# Editing a minibinder against a DUF7674 protein

The target is a DUF7674 domain-containing protein from Gammaproteobacteria.

Target sequence: MEPEKIASILLLEFPEFSKSADLKEGPYSILGNFAIYLRDGITDNTIRNDELDRAFYFLNEIGSSENNRETQNQFVVGVLEILADTEESVNVMKQRLKGQALELFERVLAGWNNA

Starting binder: SKKKLLKILEEMLKEIENSEDPEEALVEVYLDKIEEIRKFKLKDIVYKLFYMYNVLRNTGDLDESIKILKEAIKEVEEML

Predicted starting complex, target first:
């Protein structure tokens, strides 16, 4: 799935995020902005559980897909790195990510080279 | 080491500026190097380069993207 299509889906399926999103930044920025929205909503406990369920459905779909280099970059750097930033977001990611998405997140937490 | 990271970033800039197609070069160089750069565990630098890449892909603004790379280089230099 291409970054532009992911951005369109996120803006359609998450109306509260869409209201806060800067649409002028373009589709390559939307997934990272969504990750910040999720991280902050999790950390501040301001995101509803049904919205959280829907968000993780899409993150699991993206993470389980065979992605091209650009989409994989958006997911790893734009989502997984950002959601690794707080203890609260890490805990929710470990709880709600499944399969390939979870495996990739755990590799991000461990790092490629723990110098 | 941060010196190794600085060398990587400087080589990225040189490759982009010397290319016959600097926009294509920036995309390819970023995608080629970002995994190695992430291993240095400097999240602020990683996010700056991610933003650089996104600016180019969203707007085609090569001058702004190169400016952001130069800022990343300066930030790493200041860490030495």
């Amino acid at each position: 799935m291409e970054p532009e299509k992911i951005a369109s889906i996120l803006l359609l399926e998450f109306p509260e995020f869409s209201k806060s999103a800067d649409l002028k930044e373009g589709p390559y920025s939307i997934l990272g902005n969504f990750a910040i929205y999720l991280r902050d909503g999790i950390t501040d406990n301001t995101i509803r559980n049904d919205e959280l369920d829907r968000a993780f459905y899409f993150l699991n779909e993206i993470g389980s897909s065979e992605n091209n280099r650009e989409t994989q970059n958006q997911f790893v750097v734009g989502v997984l790195e950002i959601l690794a930033d707080t203890e609260e977001s890490v805990n929710v990611m470990k709880q709600r990510l499944k399969g390939q998405a979870l495996e990739l997140f755990e590799r991000v937490l461990a790092g490629w080279n723990n110098a | 080491s941060k010196k190794k990271l600085l060398k990587i970033l400087e080589e990225m800039l040189k490759e982009i500026e010397n290319s016959e197609d600097p926009e294509e070069a920036l995309v390819e160089v970023y995608l080629d190097k970002i995994e190695e750069i992430r291993k240095f565990k400097l999240k602020d630098i990683v996010y700056k380069l991610f933003y650089m890449y996104n600016v180019l892909r969203n707007t085609g603004d090569l001058d702004e993207s190169i400016k952001i790379l130069k800022e990343a280089i300066k930030e790493v230099e200041e860490m030495l």

Every structure and binding outcome here comes from prediction, and nothing was measured in a lab.

## 1. R57->F

R57->F, in the binder's third helix, was predicted to impair binding severely. In the starting design, our first template, R57 formed a salt bridge with target E70 and lay against target Y28, hydrogen bonding to it. Phenylalanine has neither a charge nor a hydrogen bond donor in its side chain, which probably explains the loss. The mutant could not be placed reliably on the target, and the template stayed.

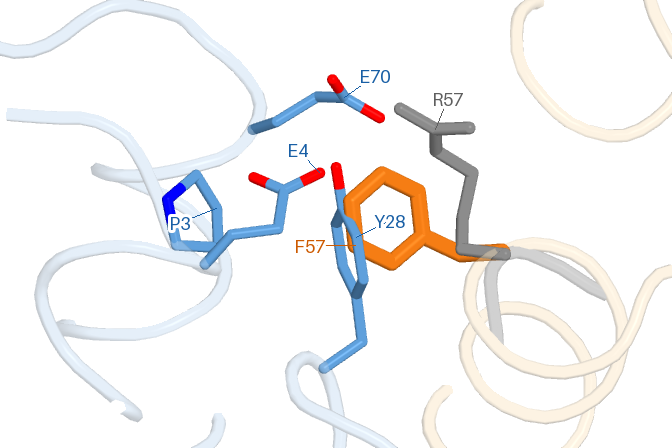
R57->F laid onto the earlier design's pose, with the old side chain in gray, the new one in orange, and target residues including Y28 and E70 in blue. Each close-up shows one of several predicted models, with close polar atoms joined by dashes; the text counts only contacts that most of the models share.

## 2. K41->G and R57->E

With K41->G and R57->E, the binder was far less likely to bind, by the model. Loop residue K41 had only grazed target A110, G111 and N114. Glutamate at 57 would put a negative charge beside target E70, turning attraction into repulsion. That is the likelier culprit, but the mutant's position was too uncertain to inspect, and a flexible glycine may also have unsettled the loop. Both edits were dropped.

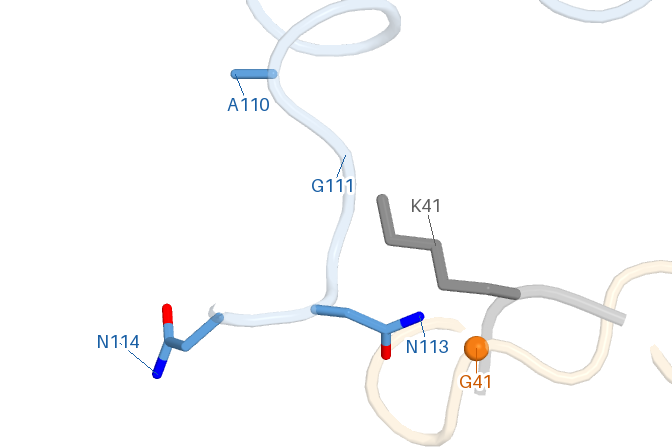
K41->G, with target A110, G111, N113 and N114.

## 3. L31->I and Y47->H

Together, L31->I and Y47->H were expected to hurt badly. L31, in the second helix, had rested against target R69 and N73. Y47, in the third, had touched target E81 and I82 while hydrogen bonding to D85 and the E81 backbone. Isoleucine branches close to the backbone and suits helices less well than leucine, while histidine lacks tyrosine's reach. Either could matter, but no dependable complex emerged to tell them apart, and neither was kept.

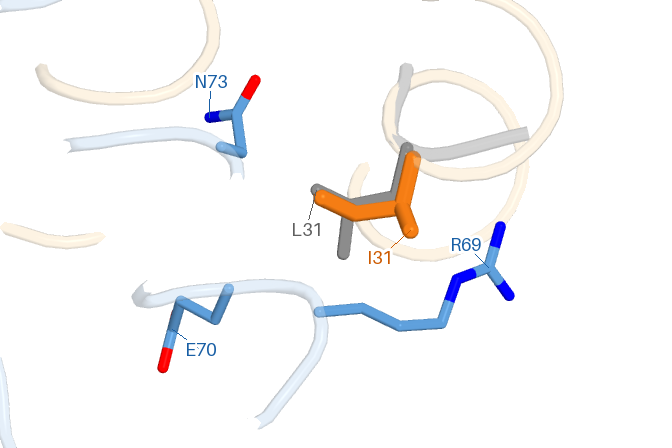
L31->I, with target R69, E70 and N73.

## 4. F50->Y and N58->S

The pairing of F50->Y and N58->S, both in the third helix, was predicted to be damaging. Y50 preserved the phenylalanine's contacts with target Q74, V77 and G78 and added a hydrogen bond to Q74. S58 still hydrogen bonded to the backbone of target E25 and Y28, but lost asparagine's bond to S29 and its snug fit against E25 and Y28. Binder K43 also lost its bond to the target's E81 backbone.

The thinner contacts point toward the serine, though this pair cannot establish that. The template was unchanged.

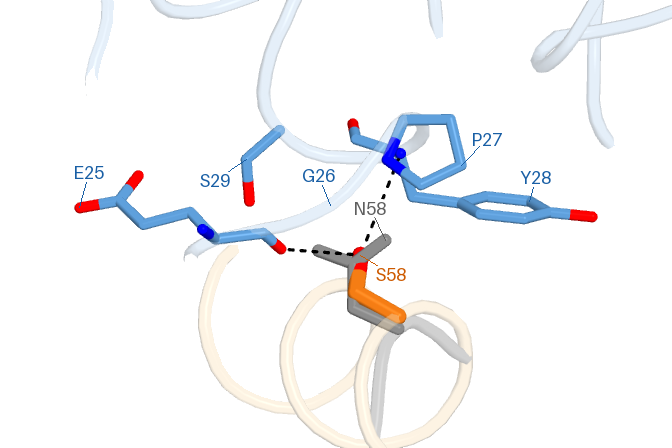
N58->S, with the target stretch from E25 to S29.

## 5. Y47->Q

On its own, Y47->Q was predicted to improve binding. The tyrosine's contacts with target E81, I82 and D85 gave way to a hydrogen bond from glutamine to the backbone of target V77. Nearby, binder R38 settled against E81, already its salt bridge partner.

A slimmer, flexible polar side chain may fit this spot better than a ring, leaving its neighbors room around E81. Evidently, a longer set of contacts need not mean a better prediction. This mutant became the template.

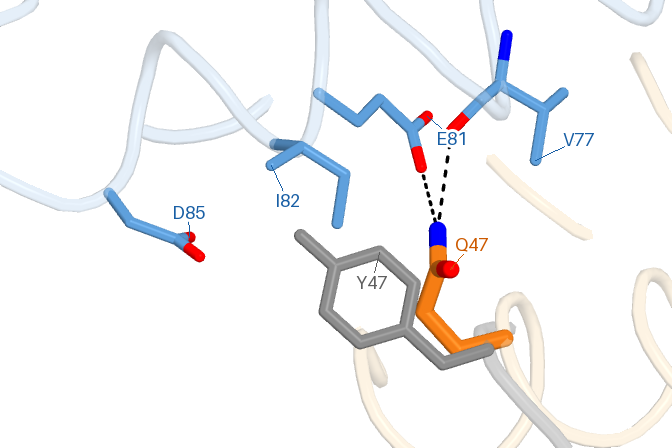
Y47->Q, with target V77, E81, I82 and D85.

## 6. L42->K

L42->K was predicted to be tolerated, with essentially no change. Neither side chain at this loop position made lasting contact with the target, so the new positive charge apparently had no partner there. The template kept its leucine.

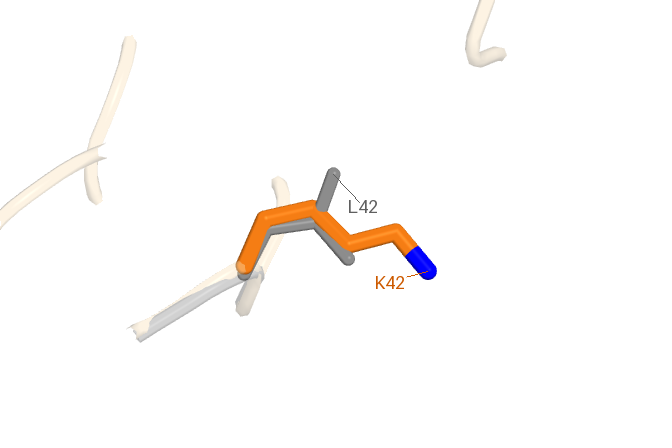
L42->K, with no target residue close enough to be drawn.

## 7. N58->S

Made alone on the Q47 template, N58->S left the binder much less likely to bind, by the model. N58 had nestled against target E25, G26 and Y28, hydrogen bonding to S29 and to the backbone of E25 and Y28. Serine retained only the bond to E25, and binder K41 also slipped off target W112.

Asparagine's amide can donate and accept hydrogen bonds at separate points, and a short hydroxyl seems unable to span the same stretch of target. This supports the suspicion from mutant 4, although the template differed. N58 stayed.

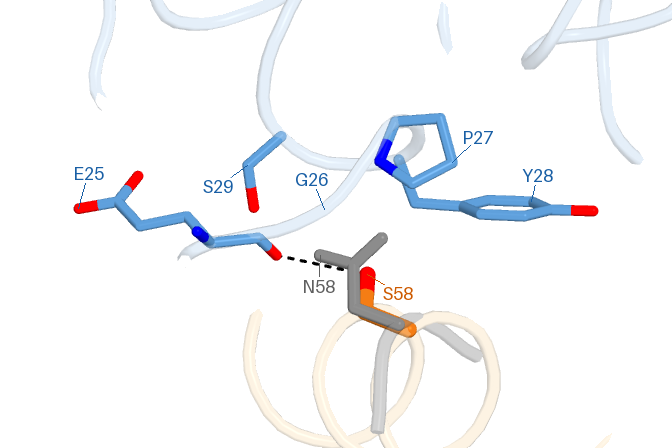
N58->S, with target E25, G26, P27, Y28 and S29.

## 8. N54->Y

N54->Y was predicted to be very damaging. One helical turn from N58, N54 had bridged separate parts of the target, lying against Y28 and hydrogen bonding to both its backbone and Q74. The model found no convincing arrangement for the mutant. Tyrosine is probably too bulky for the space and cannot reproduce the amide's bonds, so the template stood.

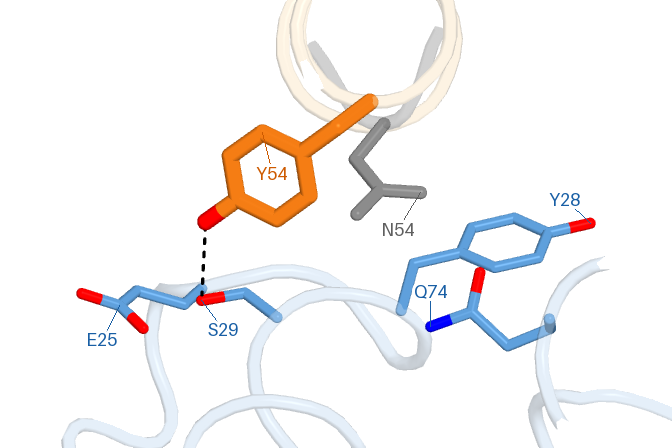
N54->Y, with target E25, Y28, S29 and Q74.

## 9. N54->S

The edit N54->S was expected to hurt, though less than tyrosine. Serine merely brushed target Y28 and S29, and the hydrogen bonds to Q74 and the Y28 backbone were gone. A small residue should avoid crowding, but this one appears too short to make the bridge. The template retained N54.

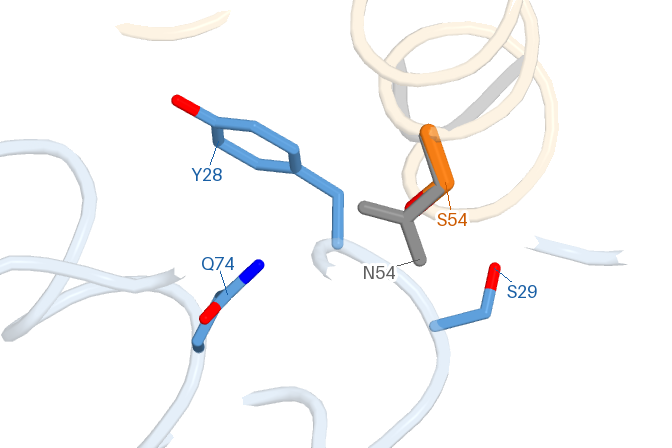
N54->S, with target Y28, S29 and Q74.

## 10. Y53->H

Y53->H made the binder more likely to bind, by the model. In the template, this third-helix tyrosine touched target E70 and hydrogen bonded to it. Histidine did both and also lay against target Y28, a contact the tyrosine had made in the starting design but no longer did. Binder K41 lost touch with target W112.

The smaller ring may sit more comfortably between Y28 and E70 while still offering the carboxylate a donor. H53 joined Q47 in the new template.

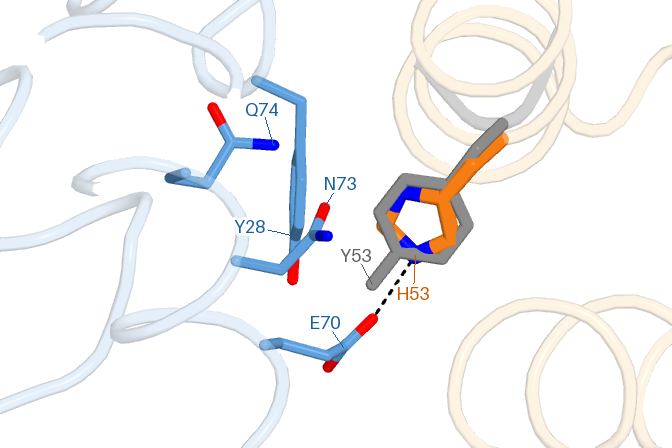
Y53->H, with target Y28, E70, N73 and Q74.

## 11. H53->A and N58->T

Combining H53->A with N58->T was predicted to impair binding sharply. Alanine removed the ring that had met target Y28 and E70, and threonine replaced the amide serving target E25 through S29 with a shorter, branched side chain. Weakening the hold on Y28 from both positions is a plausible cause, but the mutant had no trustworthy placement and the blame cannot be divided. Neither edit went forward.

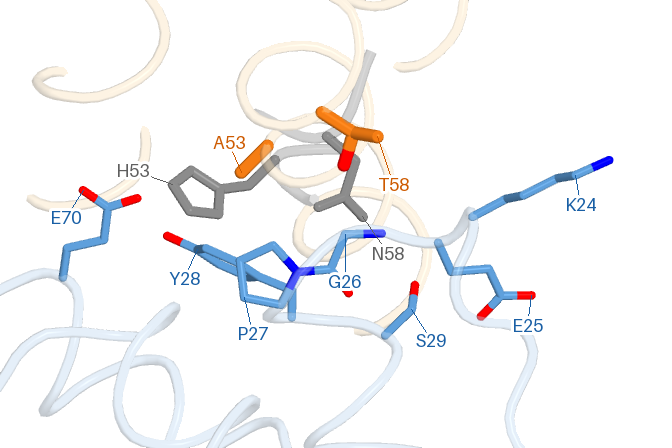
H53->A and N58->T, with target K24 through S29 and E70.

## 12. L9->I

Predicted binding was about the same after L9->I. This first-helix position had no consistent target contact with either residue, and the swap preserved its hydrophobic character. Binder K41 picked up contact with target W112, and R57 with E70, without an apparent benefit. The template was left as it was.

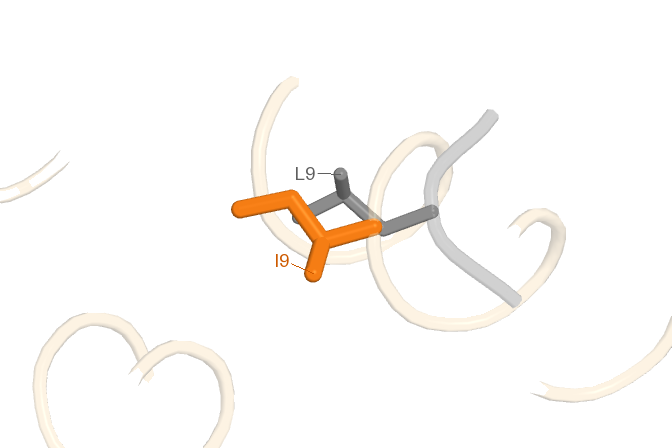
L9->I, with no target residue near enough to show.

## 13. E11->D

E11->D was expected neither to help nor to hurt. It shortened another first-helix side chain while keeping its charge, and neither version engaged the target steadily. Binder R57 again leaned on target E70, but the edit was not adopted.

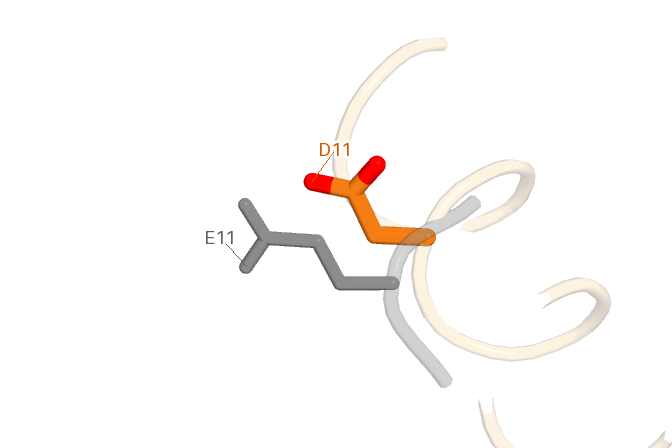
E11->D, with no target residue within drawing range.

## 14. F50->L and N58->S

The mutant carrying F50->L and N58->S was far less likely to bind, by the model. Where phenylalanine had covered target Q74, V77 and G78, leucine reached only V77. S58 touched target G26 and made none of asparagine's hydrogen bonds.

A flat ring probably suits the shallow surface that a glycine leaves on a helix. However, N58->S alone had already been predicted to do great harm, so the leucine's own cost is unknown. Both were discarded.

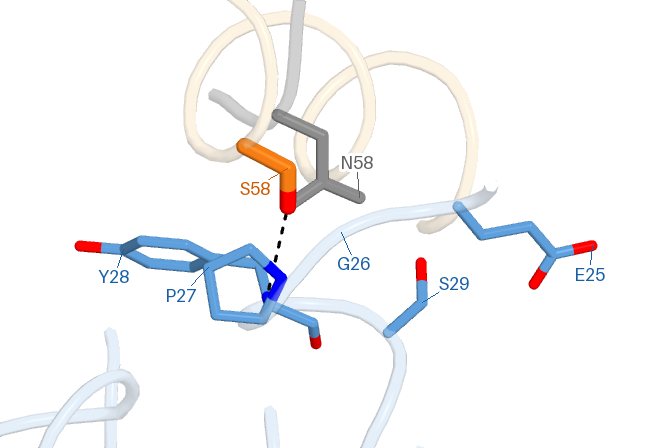
N58->S, with target residues E25 through S29.

## 15. K41->R and L56->M

K41->R with L56->M was predicted to be advantageous. In the binder's loop, K41 had touched only target G111. Arginine hydrogen bonded to the G111 backbone and also spread across N114 and A115 at the target's C-terminus. Position 56, in the third helix, had no sustained target contact as leucine or methionine.

Arginine's broad, donor-rich tip suits exposed carbonyls at the end of a helix, making it the likelier source of the gain, although neither edit was tested alone. Both entered the template.

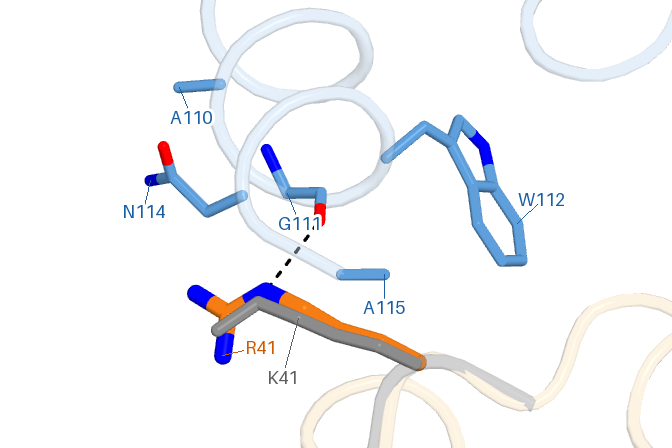
K41->R, with target A110, G111, W112, N114 and A115.

## 16. N54->T

N54->T was predicted to impair binding. Threonine sat against target Y28 and S29 but lost the hydrogen bonds to Q74 and the Y28 backbone. A new bond from the backbone of binder L31 to target R69 did not make up the difference. As with serine, a hydroxyl seems a poor substitute for this amide, and N54 remained.

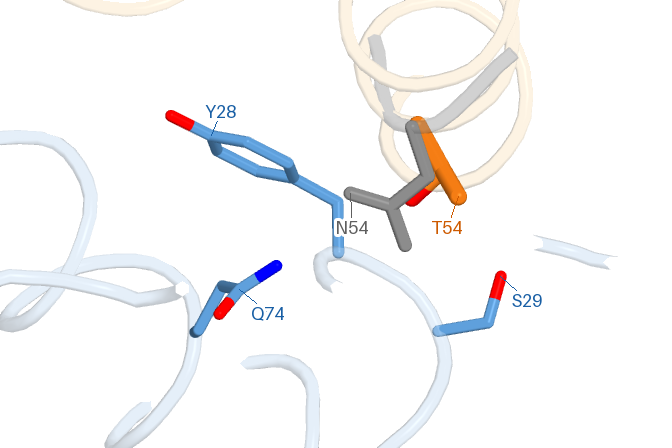
N54->T, with target Y28, S29 and Q74.

## The final design

The best design overall was mutant 15, carrying K41->R, Y47->Q, Y53->H and L56->M. It was far more likely to bind than the start, by the model, and its predicted interface was confident.

Final binder: SKKKLLKILEEMLKEIENSEDPEEALVEVYLDKIEEIRKFRLKDIVQKLFYMHNVMRNTGDLDESIKILKEAIKEVEEML

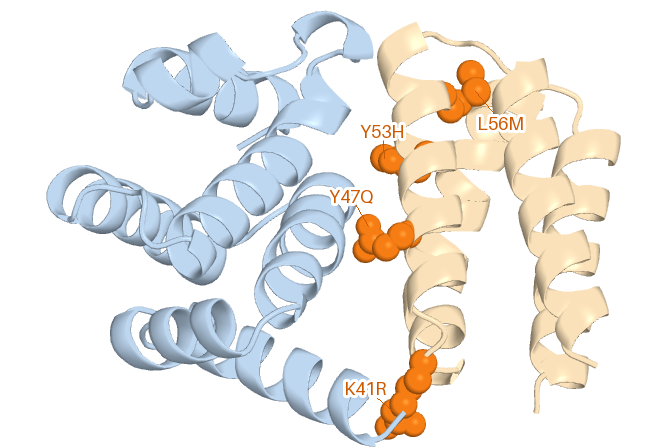
The final complex, with the target in pale blue, the binder in pale orange, and side chains that differ from the start as orange spheres.

## What this target wants

The predictions favor a precise polar fit around target Y28. Binder N54 and N58 supplied amides that bonded to the target's backbone and to Q74 and S29, respectively. R57 offered a positive charge to target E70, and H53 a compact, hydrogen bonding ring between E70 and Y28.

Further along, they favor glutamine at binder position 47, which in the final design bonded to target E81 as well as the V77 backbone. An aromatic ring at 50, over target Q74, V77 and G78, and arginine at 41, by the target's C-terminus, also look suitable, though both were tested only in paired edits.

The surrounding contacts were largely untested. Binder E28 and D32 paired with target R69, while R38 and K43 paired with target E81 and D85, respectively. Binder Y30 and L31 lay against target N73.

The predictions argue against bulky or short hydroxyl-bearing replacements at 54, against shortening 58, and against giving up the positive charge at 57. The edits at binder positions 9, 11 and 42, which had no steady hold on the target, offered no predicted gain.